# Side-chain requirements of a nanobody against a DUF6455 domain-containing protein

A surface that mixes apolar and charged groups poses a double problem: a binder must cover the former closely while compensating the latter for any water it displaces. The site considered here, on a DUF6455 domain-containing protein from Xanthobacteraceae, is such a surface. Its helices and an intervening loop present leucine, isoleucine and methionine alongside arginine and acidic residues.

Target sequence: MRVDTIDERLALFRQMMERAGLDPESTTISEEALMAAAQRCLGCRVGEECRTWLRDVPDHHPPAGFCRNVETFAAWVEQQVSEDLARREQAGSVGTGATGVA

Starting nanobody: QLQLQESGPGLVKPSETLSLTCTVSGGKSRLFLYAWGWIRQPPGKGLEWIGHIIFNGGTNYNPSLENRVTISVDTSKNQFSLKLSSVTAADTAVYYCARERYDISHGSYEVVRGQGTLVTVSS

All structures and changes in binding described here come from computation, with no experimental measurement. Each mutant is made from, and compared with, the current lead, initially the starting nanobody. Residues are numbered sequentially along each chain, without an antibody numbering scheme.

## 1. p.Phe32Val

Binder Phe32, in CDR1, rests against target Glu31, Leu34 and Met35. With valine here, the mutant is a better predicted binder and becomes the current lead. Valine retains target Leu34 and Met35, and binder Arg30 gains a salt bridge to target Glu31, although binder Ser29 loses a backbone hydrogen bond. The smaller side chain may let the loop settle more favorably.

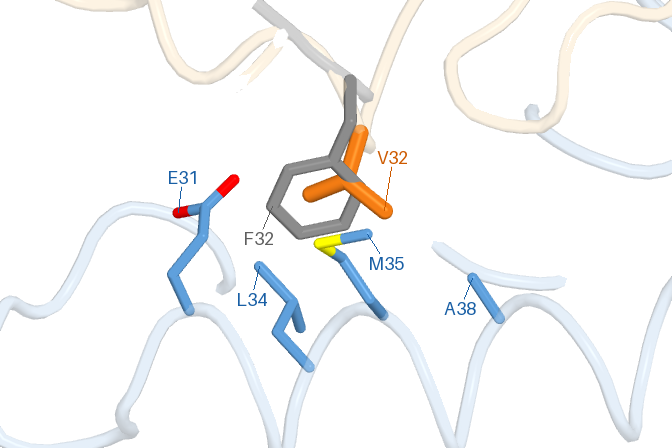
The p.Phe32Val site, with the old side chain gray, the new one orange, and target Glu31, Leu34, Met35 and Ala38 blue. Only one of the repeated predictions is pictured each time, with dashes for its possible hydrogen bonds; the discussion ignores those that don't recur across predictions.

## 2. p.Tyr34His

Binder Tyr34, also in CDR1, lies against target Arg14 and hydrogen-bonds to target Glu25. Histidine gives a poorer predicted binder and is not retained. It only grazes these residues and target Leu10, probably because the shorter ring cannot reproduce the reach of the phenol.

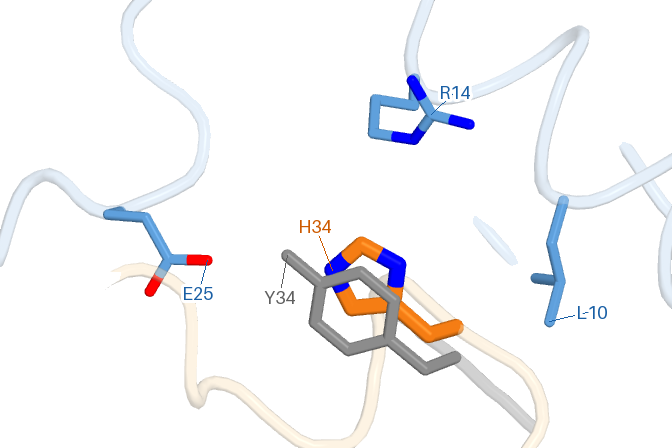
The p.Tyr34His substitution beside target Leu10, Arg14 and Glu25.

## 3. p.Tyr34Leu

Leucine replaces the same tyrosine, offering an aliphatic group to target Arg14 and Glu25. The mutant is a far poorer predicted binder, and the current lead stands. No reliable bound arrangement emerges, but the loss of both the flat ring and its hydrogen-bonding hydroxyl is a plausible cause.

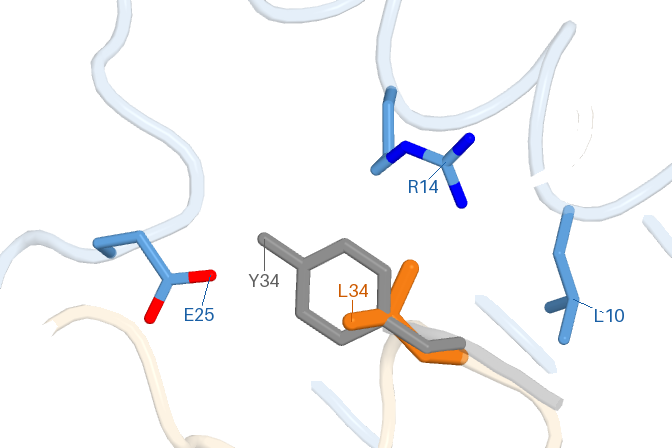
Target Leu10, Arg14 and Glu25 around p.Tyr34Leu.

## 4. p.Tyr34Gln + p.Phe55Tyr

Glutamine replaces the tyrosine facing target Arg14 and Glu25, while a hydroxyl is added to CDR2 Phe55, which covers target Met35, Ala38, Gln39 and Leu42. The pair yields a far poorer predicted binder and is set aside. The complex cannot be modelled with confidence. Losing Tyr34 may suffice to explain this, so the effect of Tyr55 remains unknown.

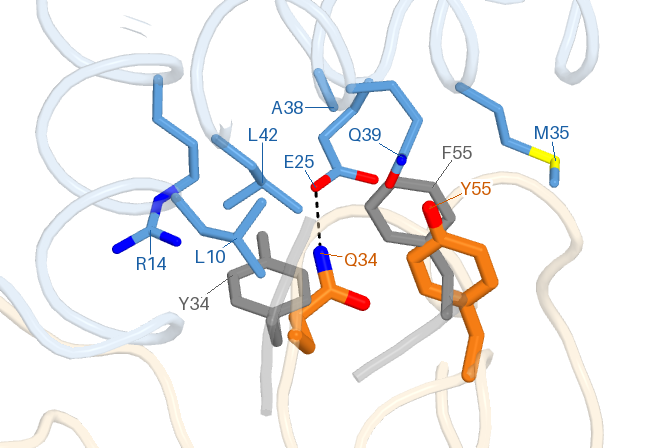
The p.Tyr34Gln + p.Phe55Tyr pair with target Arg14, Glu25, Met35, Ala38, Gln39 and Leu42.

## 5. p.Lys28Asn

Binder Lys28, in CDR1, leans on Glu25 in the target loop. The asparagine mutant is about as good a predicted binder as the current lead, which keeps lysine. Asparagine makes the same contact, suggesting that a positive charge contributes little here despite the nearby carboxylate.

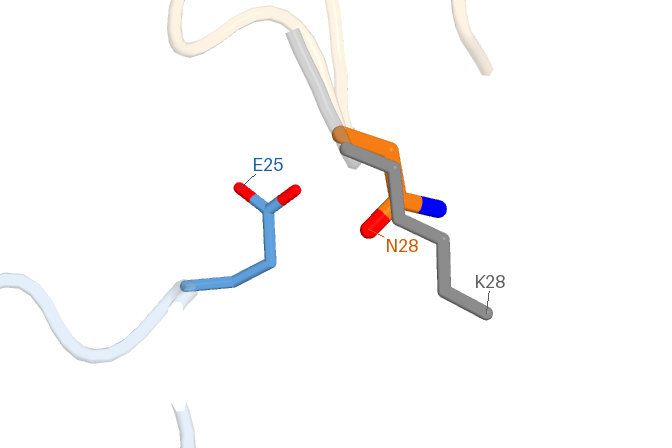
The p.Lys28Asn substitution next to target Glu25.

## 6. p.Val32Leu + p.Tyr34Lys

Binder Val32 contacts target Leu34 and Met35, and binder Tyr34 engages target Arg14 and Glu25. Substituting leucine and lysine, respectively, produces a far poorer predicted binder, and neither is kept. There is no dependable model of the contacts. Lysine might pair with the glutamate, but it also removes the ring and brings positive charge toward the arginine. Leucine's share of the penalty cannot be separated.

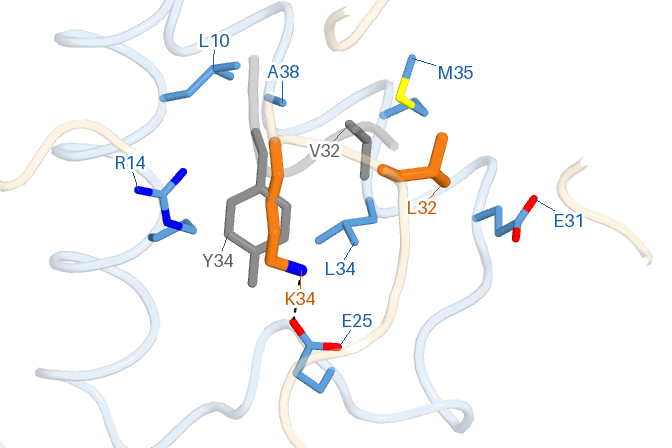
The p.Val32Leu + p.Tyr34Lys pair with target Arg14, Glu25, Leu34 and Met35.

## 7. p.Ser29Thr

In the current lead, CDR1 Ser29 makes only marginal contact with target Glu25. Threonine adds a methyl group, and the result is a far poorer predicted binder, so serine stays. The nanobody's placement is too uncertain for contacts to explain this. One possibility is that β-branching disturbs the loop conformation that positions neighboring Arg30.

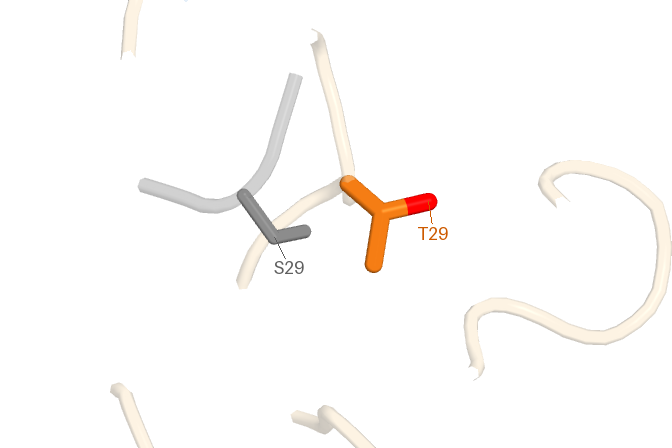
The p.Ser29Thr substitution, with no target residue near enough to be drawn.

## 8. p.Asn56Tyr

Binder Asn56, in CDR2, hydrogen-bonds to target Gln39. Tyrosine makes the nanobody a poorer predicted binder and is not adopted. The ring reaches target Leu10, Ala38, Gln39 and Leu42, but the hydrogen bond disappears, and binder Val32, Leu33 and Phe55 each lose some packing. The added bulk appears to gain its contacts at the expense of the surrounding fit.

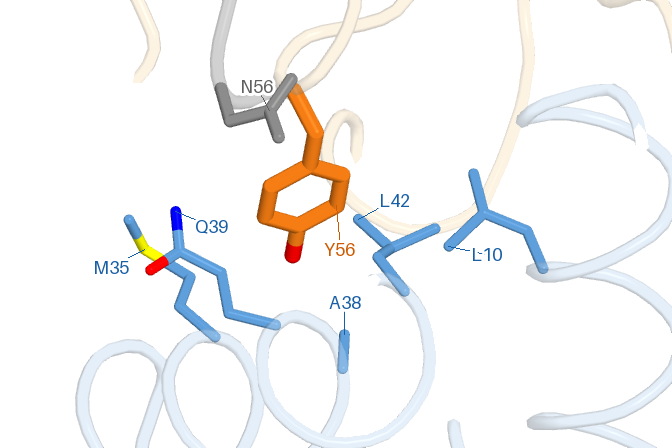
The p.Asn56Tyr substitution among target Leu10, Met35, Ala38, Gln39 and Leu42.

## 9. p.Arg30Gln + p.Asn56Gly

CDR1 Arg30 hydrogen-bonds to the backbone of target Pro24, Ser26 and Ile29, lies against target Glu25 and Leu34, and pairs with target Glu31. Binder Asn56 bonds to target Gln39. With glutamine and glycine in their places, the mutant is a far poorer predicted binder and is discarded. No trustworthy complex is obtained. Glutamine probably cannot sustain the guanidinium network, although the glycine may also contribute.

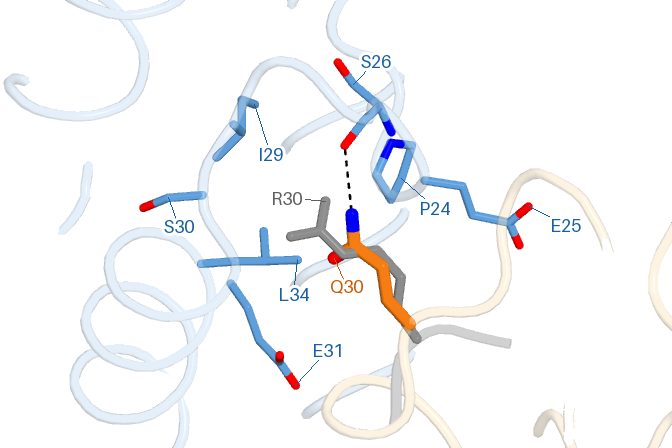
The p.Arg30Gln substitution with target Pro24, Glu25, Ser26, Ile29, Glu31 and Leu34.

## 10. p.Arg101Ala + p.Ser105Gln

Both positions belong to CDR3: Arg101 sits near the like charge of target Arg14, and Ser105 brushes target Gln15. This mutant is a better predicted binder, and both substitutions enter the current lead. Ala101 scarcely meets the target arginine, while Gln105 has no persistent target contact. Relief of electrostatic repulsion is a reasonable interpretation, but neither substitution is tested alone.

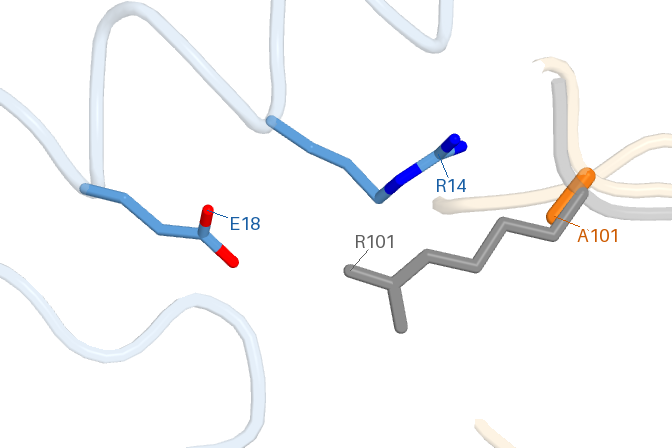
The p.Arg101Ala substitution near target Arg14 and Glu18.

## 11. p.Val32Phe

Binder Val32 now touches target Glu31, Leu34 and Met35. Restoring the starting phenylalanine gives a far poorer predicted binder, so valine remains. The ring has the same partners, and binder Arg30 gains a backbone hydrogen bond. However, binder Lys28, Ile54 and Asn56 lose their respective interactions with target Glu25, Leu42 and Gln39. As mutant 1 suggests, bulk here may alter how the wider interface seats.

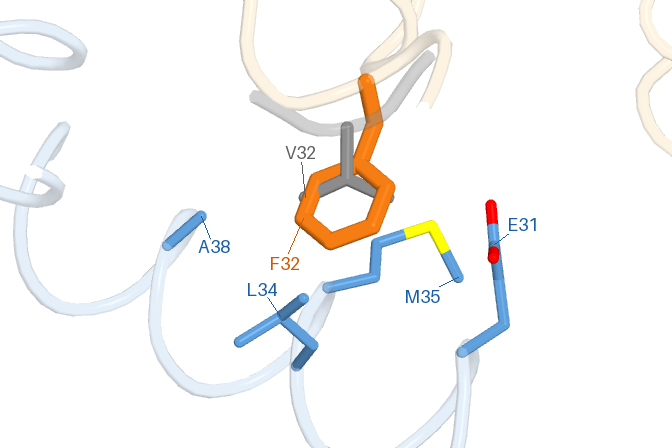
Target Glu31, Leu34, Met35 and Ala38 around p.Val32Phe.

## 12. p.Ser29His + p.Phe55Val

Binder Ser29 lies at the fringe of target Glu25, whereas binder Phe55 spans target Met35, Ala38, Gln39 and Leu42. A poorer predicted binder results from this pair, leaving the current lead unchanged. His29 finds no stable partner, and Val55 only skims the methionine. Binder Asn56 also shifts its hydrogen bond from target Gln39 to the Met35 backbone. Lost aromatic coverage is a likely cost, though the histidine's effect is unresolved.

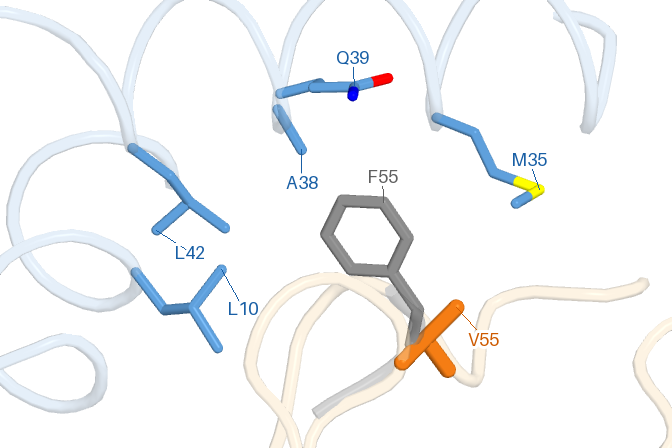
The p.Phe55Val substitution facing target Leu10, Met35, Ala38, Gln39 and Leu42.

## 13. p.Gly58Thr

Binder Gly58, in CDR2, has only a glancing contact with target Ile6. The threonine mutant is a better predicted binder and takes over as the current lead. Its own contact remains marginal, but binder His52 now meets target Ile6, and framework Thr75 meets target Met35. The benefit may be indirect, with threonine restricting a flexible backbone and helping to position other residues.

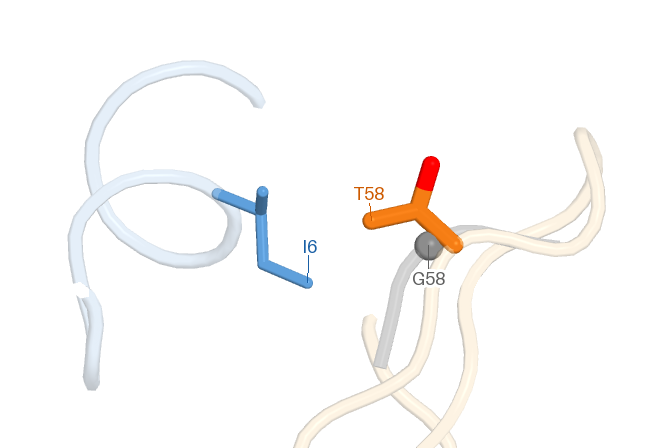
The p.Gly58Thr substitution beside target Ile6.

## 14. p.Lys28Ser

Serine shortens the binder side chain that rests on target Glu25. The mutant is neither a clearly better nor a clearly poorer predicted binder, and lysine is retained. Serine almost relinquishes the contact. Taken with mutant 5, this implies that neither the charge nor the length of this side chain matters much.

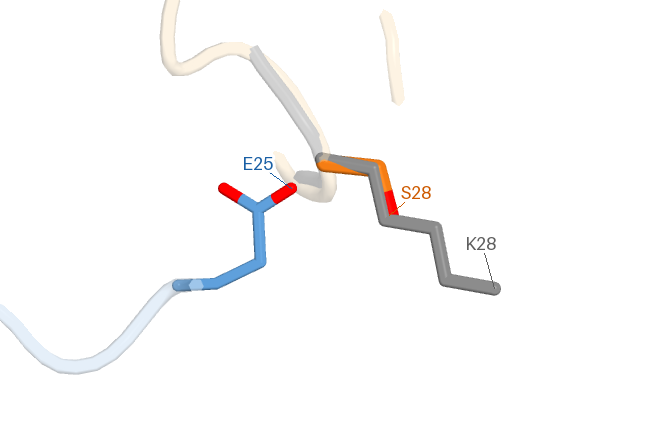
Target Glu25 alongside p.Lys28Ser.

## 15. p.Tyr109Lys

Binder Tyr109, in CDR3, lies against target Asp7. Lysine gives a comparable predicted binder and is not carried forward. It hardly contacts the aspartate and forms no salt bridge, while binder Tyr102 gains a hydrogen bond to target Glu8. These changes may offset each other, or the position may simply contribute little.

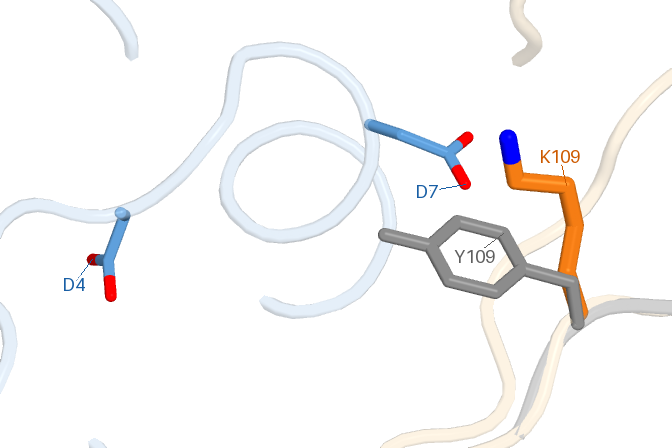
The p.Tyr109Lys substitution near target Asp4 and Asp7.

## 16. p.Leu33Phe + p.Tyr34Thr

CDR1 Leu33 nestles among target Phe13, Arg14, Pro24, Glu25 and Leu34, with its backbone hydrogen-bonded to the arginine. Adjacent binder Tyr34 engages target Arg14 and Glu25. The double mutant is a far poorer predicted binder and is dropped. Phe33 keeps most of leucine's packing partners and adds target Met17, but lacks the backbone bond, while Thr34 merely grazes target Leu10. Binder Lys28 also moves near the like charge of target Arg14. Removing the tyrosine could account for much of the decline, so phenylalanine cannot be judged separately.

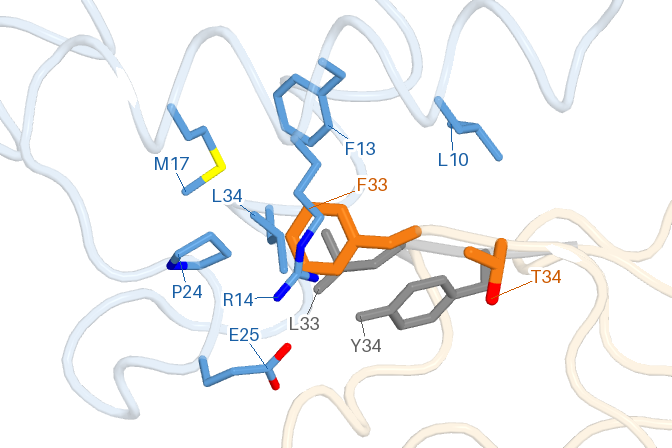
The p.Leu33Phe + p.Tyr34Thr pair with target Leu10, Phe13, Arg14, Met17, Pro24, Glu25 and Leu34.

## 17. p.Leu31Trp + p.Val32Phe

In CDR1, Leu31 lightly touches target Glu31, and Val32 sits against target Glu31, Leu34 and Met35. Enlarging both makes a far poorer predicted binder, and the current lead holds. Trp31 makes no lasting target contact. Phe32 extends to target Ala38 and binder Arg99 gains a salt bridge to target Glu25, but binder Leu33 and His52 lose packing. Since phenylalanine alone carries a large penalty in mutant 11, the tryptophan need not be responsible.

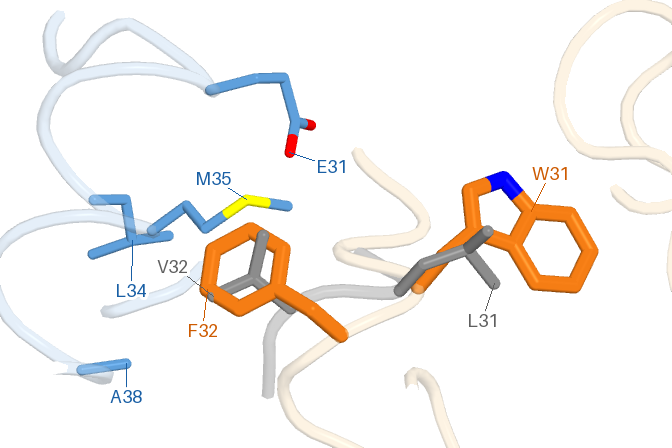
The p.Leu31Trp + p.Val32Phe pair with target Glu31, Leu34, Met35 and Ala38.

## 18. p.Ala101Glu

Binder Ala101 is just within reach of target Arg14, and glutamate introduces the complementary charge. As a predicted binder, the mutant is essentially equivalent to the current lead, which keeps alanine. Glu101 remains in marginal contact and forms no salt bridge. Avoiding a positive charge here may matter more than supplying a negative one.

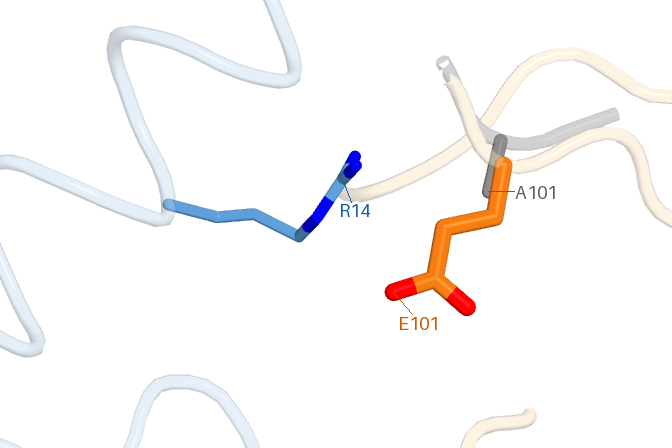
The p.Ala101Glu substitution beside target Arg14.

## What the target asks of a binder

The best design overall is mutant 13, which carries p.Phe32Val + p.Gly58Thr + p.Arg101Ala + p.Ser105Gln and is a far better predicted binder than the starting nanobody.

Final sequence: QLQLQESGPGLVKPSETLSLTCTVSGGKSRLVLYAWGWIRQPPGKGLEWIGHIIFNGTTNYNPSLENRVTISVDTSKNQFSLKLSSVTAADTAVYYCAREAYDIQHGSYEVVRGQGTLVTVSS

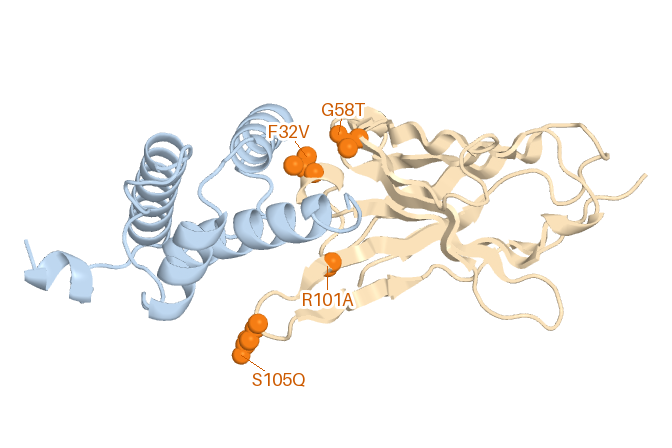
The final complex, with the target pale blue, the binder pale orange, and side chains that differ from the start as orange spheres.

The predictions favor an interface built around CDR1. Binder Arg30 supplies a long, cationic hydrogen-bond donor to the target's loop backbone and Glu31, and binder Leu33 provides apolar packing around target Phe13, although neither is varied alone. Binder Tyr34 offers a ring to target Arg14 and a hydrogen bond to target Glu25, and every mutant lacking it fares worse. At binder position 32, compact valine is preferred to phenylalanine against target Leu34 and Met35, and at position 29 serine is strongly preferred to threonine.

In CDR2, the favored arrangement has Ile54 and aromatic Phe55 covering the helical surface around target Leu42, a small polar Asn56 bonding to target Gln39, and threonine in place of glycine at binder position 58. In CDR3, Tyr102 and Ile104 lie along the target helix near Ala11. Alanine and glutamate serve about equally at binder position 101, and positions 28 and 109 tolerate the replacements examined.

The predictions thus argue against removing binder Tyr34, placing aromatic bulk at positions 32 or 56 and, more tentatively, setting positive charge beside target Arg14. They favor side chains that preserve the fit of their neighbors over those that merely touch more of the target.